# A nanobody against a LIM zinc-binding protein

The target was a LIM zinc-binding domain-containing protein from Nitrospirota.

Target sequence: MKSCYFCQETEELEDWVHPETGLRLFFCGDCFRTIVGVCAECGNILSRLDPIGVNEEGKRICYKCSAAHDMAEDDI

Starting nanobody, numbered sequentially like the target: EVQLVESGGGLVQAGESLRLSCAASGSISGIRLMGWYRQPPGKQREGVAAINKHGHRLYAESVKGRFAISKANAKNTVYLQMNSLRPEDTAVYYCKVFLKDGDYWGQGTQVTVSS

All structures and all shifts in binding described here came from computation, and none was measured.

1. We began with p.Asn52Ala + p.Leu58Tyr, both in the binder's CDR2. Asn52 had rested against the target's Cys42 and hydrogen-bonded to its backbone and to Asn44, while Leu58 had touched the target's Tyr5, Leu23 and Leu25. The variant scored far below the starting design, and no reliable binding arrangement emerged. Alanine cannot make those side-chain bonds and tyrosine needs more room than leucine, so either change could have been responsible.

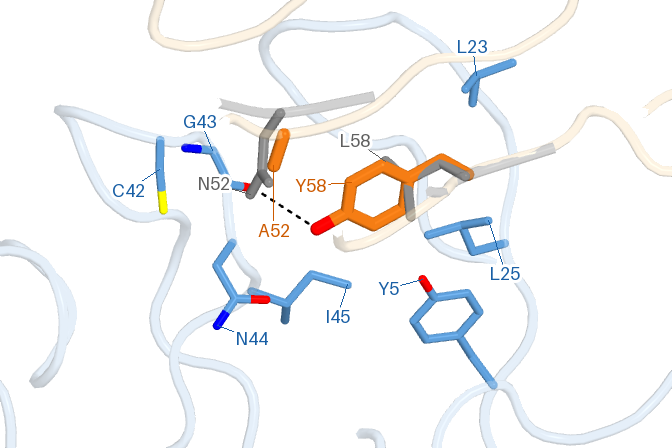
Close-up of p.Asn52Ala + p.Leu58Tyr near target Tyr5, Leu25, Cys42 and Asn44, with old side chains gray, new ones orange and target residues blue. Each close-up shows one of several predicted models, with close polar atoms joined by dashes; the text counts only contacts that most of the models share.

2. Next came p.Asn52Glu + p.Phe98Leu, replacing the same asparagine and a CDR3 ring that had lain against the target's Glu20 and Thr21. Predicted affinity decreased sharply, and the nanobody again could not be placed with confidence. Glutamate may have been too long for the space beside target Cys42, or leucine a poor substitute for the ring.

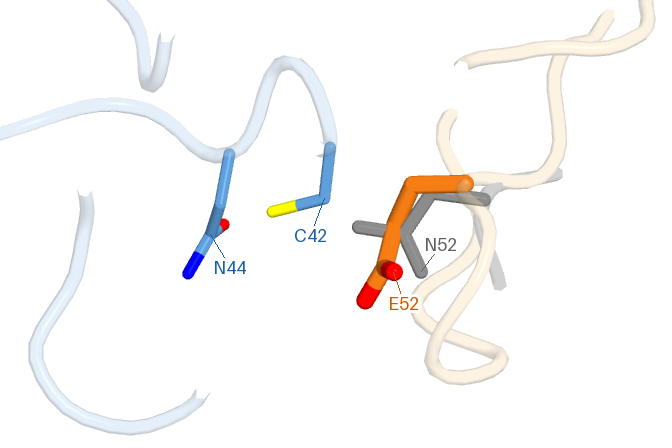
The p.Asn52Glu change beside target Cys42 and Asn44.

3. In p.Leu33Ile + p.Leu58Ile, two leucines became their isomer. Leu33, in CDR1, had touched the target's Thr21 and Cys42, and Leu58 had covered its Tyr5, Leu23 and Leu25. This variant was expected to be a much stronger binder and became the best design so far. Both isoleucines kept the same partners. The backbone of binder Arg57 gained a hydrogen bond to target Tyr5, and binder Ala50 eased away from target Thr21. Isoleucine branches closer to the backbone, which may have improved the fit at either site.

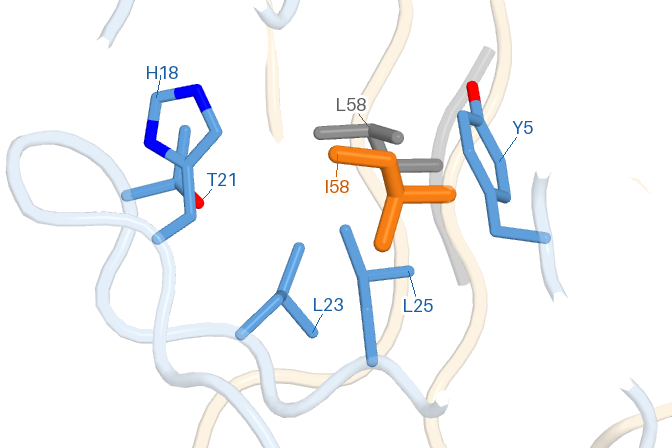
The p.Leu58Ile change among target Tyr5, Leu23 and Leu25.

4. The pair p.Ile33Val + p.His56Gln altered the CDR1 contact with target Thr21 and Cys42, along with a CDR2 histidine that had leaned on and hydrogen-bonded to target Asn44. It scored below the best design so far. Gln56 preserved both interactions, but Val33 only grazed its partners. The likelier cause was therefore valine, one carbon too short to fill the space.

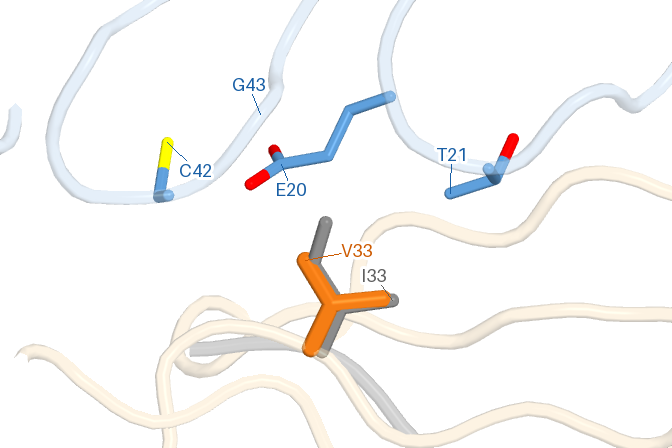
The p.Ile33Val change facing target Thr21 and Cys42.

5. With p.Arg32Phe + p.Ile58Leu, we come to the binder's Arg32 in CDR1, which had formed a salt bridge with target Glu20 and touched Glu41. Ile58 had sat on target Tyr5, Leu23 and Leu25. Predicted affinity fell steeply. Phe32 touched target Glu20, Glu41 and Cys42 but could not pair with a charge, and Leu58 traded target Leu23 for His18. New contacts elsewhere, including a salt bridge from binder Lys100 to target Glu57, did not compensate. An oily ring probably suited the two glutamates poorly, though the leucine may have contributed.

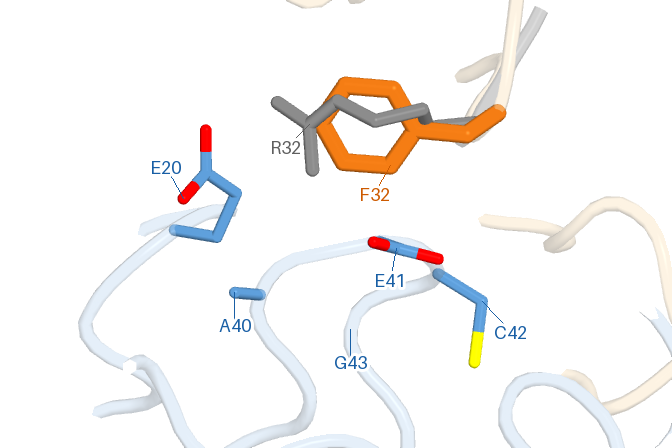
The p.Arg32Phe change near target Glu20, Glu41 and Cys42.

6. The changes p.Asn52Asp + p.Arg57Glu put two acids into CDR2. Asn52 had touched target Cys42 and bonded to its backbone, and Arg57 had used its own backbone to bond to target Tyr5. Predicted affinity was essentially unchanged, and the variant was not kept. Asp52 stayed against the cysteine without the hydrogen bond, while Glu57 retained the bond to the tyrosine. Aspartate's resemblance to asparagine in shape may have sufficed, and a backbone bond can survive a reversal of side-chain charge.

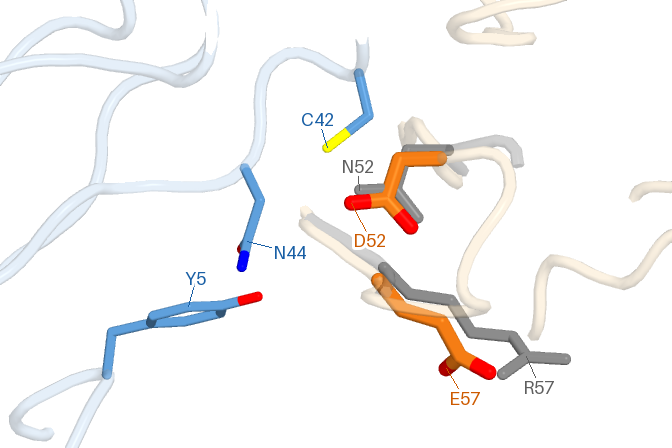
The p.Asn52Asp + p.Arg57Glu changes with target Tyr5, Cys42 and Asn44.

7. In p.Arg57Thr + p.Phe98Trp, the residue bonded to target Tyr5 became smaller, and the CDR3 ring over target Glu20 and Thr21 became larger. The variant scored above the best design so far and took its place. Thr57 kept the backbone bond, and Trp98 rested on target Thr21 alone. Binder Ile58 now also reached target His18, while binder Tyr37 lost its packing against Thr21. Tryptophan's broader face may have helped, or threonine may have steadied the CDR2 strand, but the contacts did not settle which.

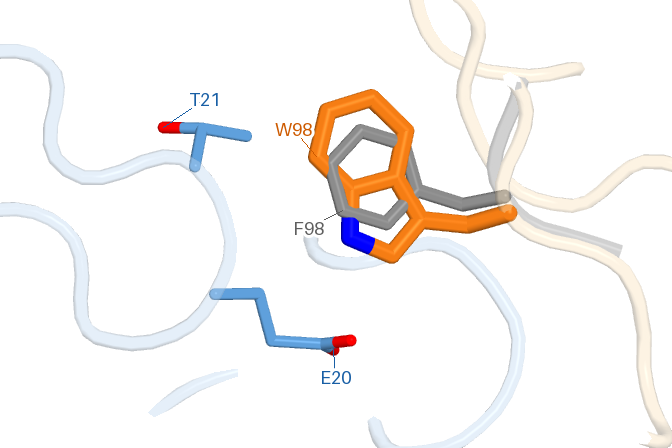
The p.Phe98Trp change beside target Glu20 and Thr21.

8. Then p.Thr57Ser + p.Ile58Val trimmed one carbon from each of two CDR2 neighbors. Thr57 had bonded to target Tyr5, and Ile58 had spanned target Tyr5, His18, Leu23 and Leu25. The result was expected to be a weaker binder. Ser57 hardly met the tyrosine, and Val58 no longer reached the histidine. The smaller pair probably held this largely hydrophobic patch more loosely.

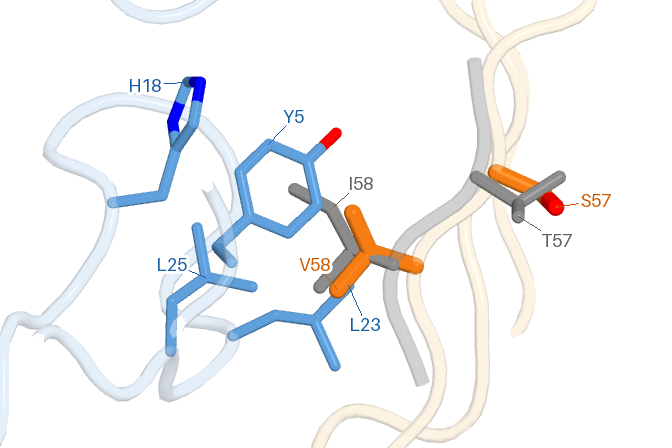
The p.Thr57Ser + p.Ile58Val changes opposite target Tyr5, His18, Leu23 and Leu25.

9. The variant p.Asn52Trp + p.Thr57Leu enlarged the binder residues that had bonded to target Cys42 and Tyr5, respectively. It scored far below the best design so far, and its position on the target was uncertain. Crowding by tryptophan was the more plausible cause, since position 52 sat directly against the cysteine's loop, whereas position 57 had worked through its backbone.

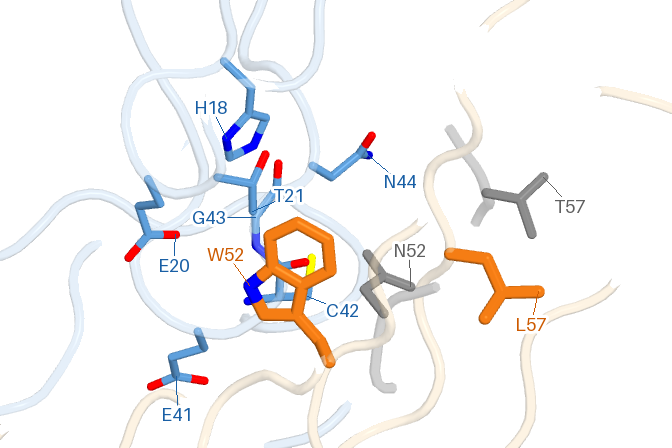
The p.Asn52Trp + p.Thr57Leu variant, with target Glu41, Cys42 and Asn44 among the residues drawn.

10. In p.Ala50Val + p.Thr57Leu, the same replacement of the threonine bonded to target Tyr5 was joined by one at the CDR2 alanine, which had only brushed target Thr21 and Leu23. The two designs scored about level, so the earlier one stayed. Val50 made firmer contact with both partners and Leu57 kept the backbone bond, but binder Ile58 lost target His18. The gain and loss may have canceled. Leucine's acceptance here also pointed to tryptophan as the problem in the previous variant.

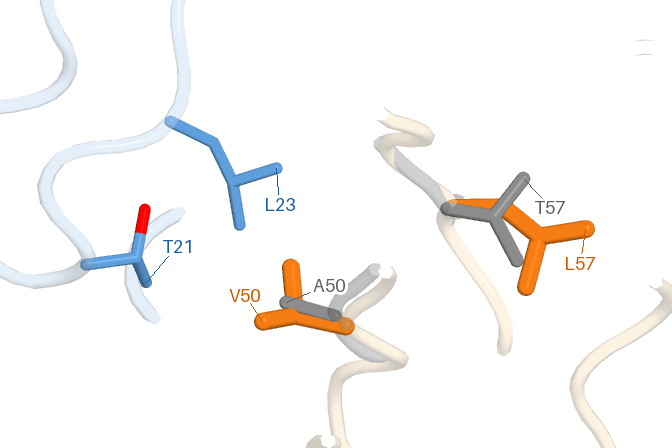
The p.Ala50Val + p.Thr57Leu variant near target Thr21 and Leu23.

11. Next, p.Ile58Leu + p.Trp98Tyr changed the CDR2 residue on target Tyr5, His18, Leu23 and Leu25, and the CDR3 ring on target Thr21. Predicted affinity decreased greatly. Yet Leu58 touched the same residues, and Tyr98 touched target Glu20 as well as Thr21. The contacts did not explain the loss, which may have reflected finer differences in shape.

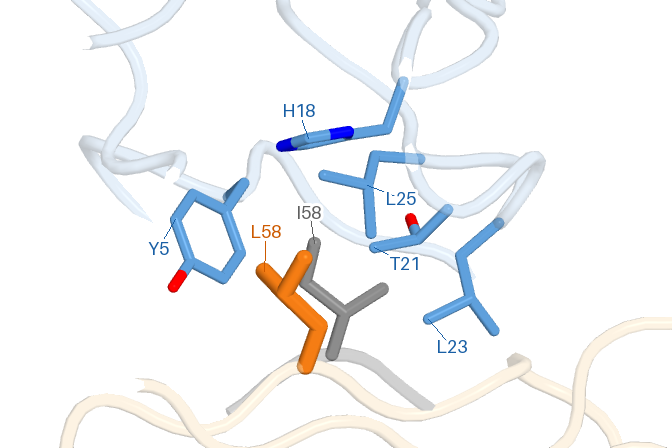
The p.Ile58Leu change among target Tyr5, His18, Leu23 and Leu25.

12. The changes p.Arg32Lys + p.Ile58Ser involved two different surfaces. Arg32 had paired with target Glu20, bonded to the Ala40 backbone and touched Glu41, while Ile58 had covered the patch around target Leu25. A much weaker binder was predicted. Lys32 reproduced the arginine's contacts and added target Cys42, but Ser58 offered only a hydrogen bond to target Tyr5. Uncovering the hydrophobic patch was probably the main cost.

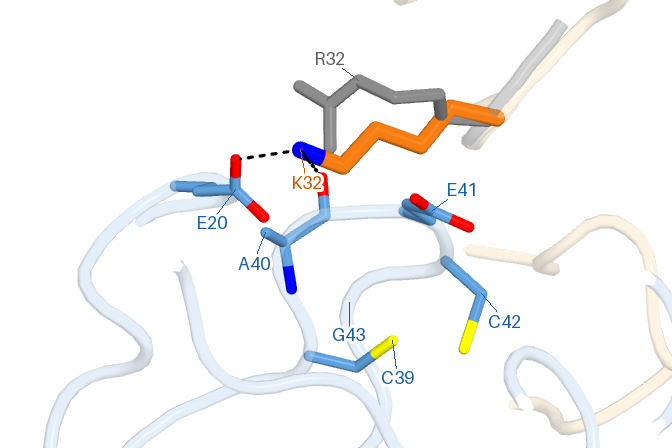
The p.Arg32Lys change near target Glu20, Ala40, Glu41 and Cys42.

13. With p.Ile58Tyr + p.Trp98Arg, a ring replaced the isoleucine on that patch, and a positive charge replaced the tryptophan on target Thr21. The variant scored far below the best design so far. Tyr58 touched target Tyr5, His18, Leu25 and Ile45, leaving Leu23. Arg98 formed a salt bridge with target Glu20 but left Thr21. An exposed ion pair may have been poor compensation for the lost ring, or tyrosine's hydroxyl may have been awkward among nonpolar neighbors.

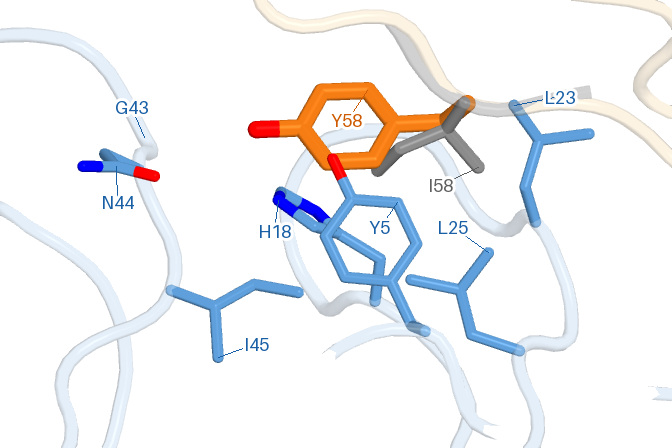
The p.Ile58Tyr change among target Tyr5, His18, Leu25 and Ile45.

14. In p.Ile31Phe + p.Ile58Leu, the first change fell on a CDR1 residue with no lasting target contact, and the second on the residue covering target Tyr5, His18, Leu23 and Leu25. Predicted affinity decreased. Phe31 also stayed clear of the target, and Leu58 kept the same partners. Every return to leucine at 58 had accompanied a loss, suggesting a poorer fit than isoleucine, although Phe31 could have disturbed its loop.

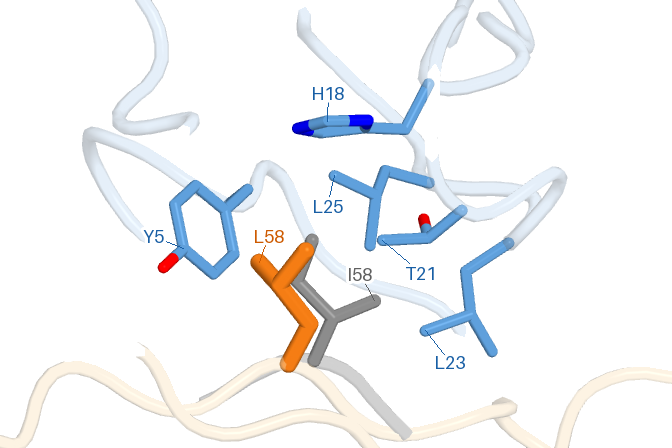
The p.Ile58Leu change with target Tyr5, His18, Thr21, Leu23 and Leu25.

15. The pair p.His56Ser + p.Ile58Phe removed one CDR2 ring and added another. His56 had touched and bonded to target Asn44, and Ile58 had occupied the patch around target Leu25. This variant was expected to be a stronger binder and became the best design so far. Ser56 kept the hydrogen bond, Phe58 met target Tyr5, His18, Leu25 and Ile45, and binder Trp98 gained target Glu20. Phenylalanine may have filled the patch well, perhaps with room freed by serine. Tyrosine had reached the same partners, but carried a hydroxyl and came with different accompanying changes.

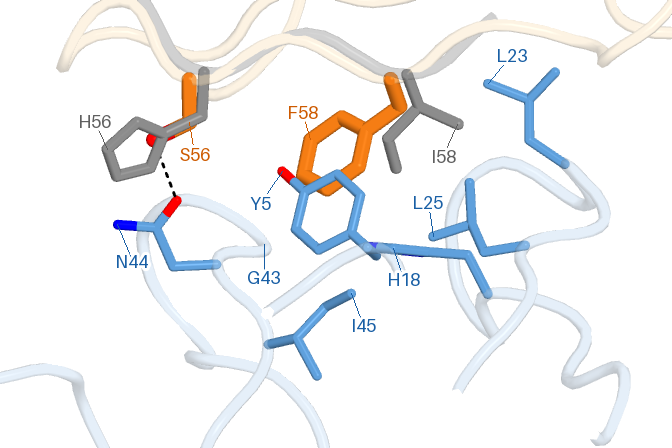
The p.His56Ser + p.Ile58Phe changes beside target Tyr5, His18, Leu25, Asn44 and Ile45.

16. The variant p.Ile33Lys + p.Lys53Val altered two residues that had touched target Cys42, with Ile33 in CDR1 also meeting Thr21 and Lys53 reaching from CDR2. It scored far below the best design so far, and no dependable model of the complex was obtained. Lysine at 33 probably put a charge into a snug nonpolar contact, though losing the long side chain at 53 may also have mattered.

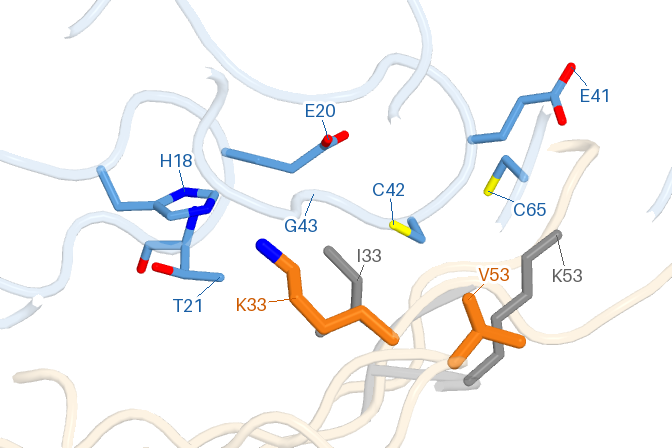
The p.Ile33Lys + p.Lys53Val variant, overlaid on the earlier design's pose, near target Thr21, Glu41 and Cys42.

The best design overall was variant 15, which carried p.Leu33Ile + p.His56Ser + p.Arg57Thr + p.Leu58Phe + p.Phe98Trp. It was expected to be a much stronger binder than the starting nanobody, and its interface was modelled with confidence.

Final sequence: EVQLVESGGGLVQAGESLRLSCAASGSISGIRIMGWYRQPPGKQREGVAAINKHGSTFYAESVKGRFAISKANAKNTVYLQMNSLRPEDTAVYYCKVWLKDGDYWGQGTQVTVSS

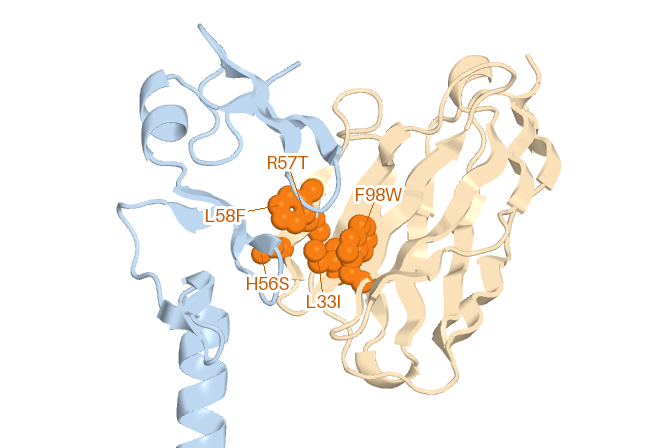
The whole final complex, with the target pale blue, the binder pale orange and side chains that differ from the start shown as orange spheres.

So what did this target want? Because changes came in pairs, each preference remains an inference. The predictions favored a substantial hydrophobic side chain at binder position 58, over target Tyr5, His18 and Leu25: phenylalanine with serine at 56, or otherwise isoleucine. Around target Thr21, they favored isoleucine at binder position 33 and tryptophan at 98.

On the polar side, they favored a positive charge at binder position 32 facing target Glu20, a residue of asparagine's size at 52 against target Cys42, and a hydrogen-bonding group at 56 for target Asn44. Position 57 bonded through its backbone and accepted varied side chains, with threonine in the best design. Binder Tyr37, His54 and Glu61 also contacted the target but were never varied.

The predictions argued against small side chains at binder position 58, valine or lysine at 33, phenylalanine at 32, and large departures from asparagine's size at 52. They also favored keeping tryptophan at 98 over trading it for a salt bridge.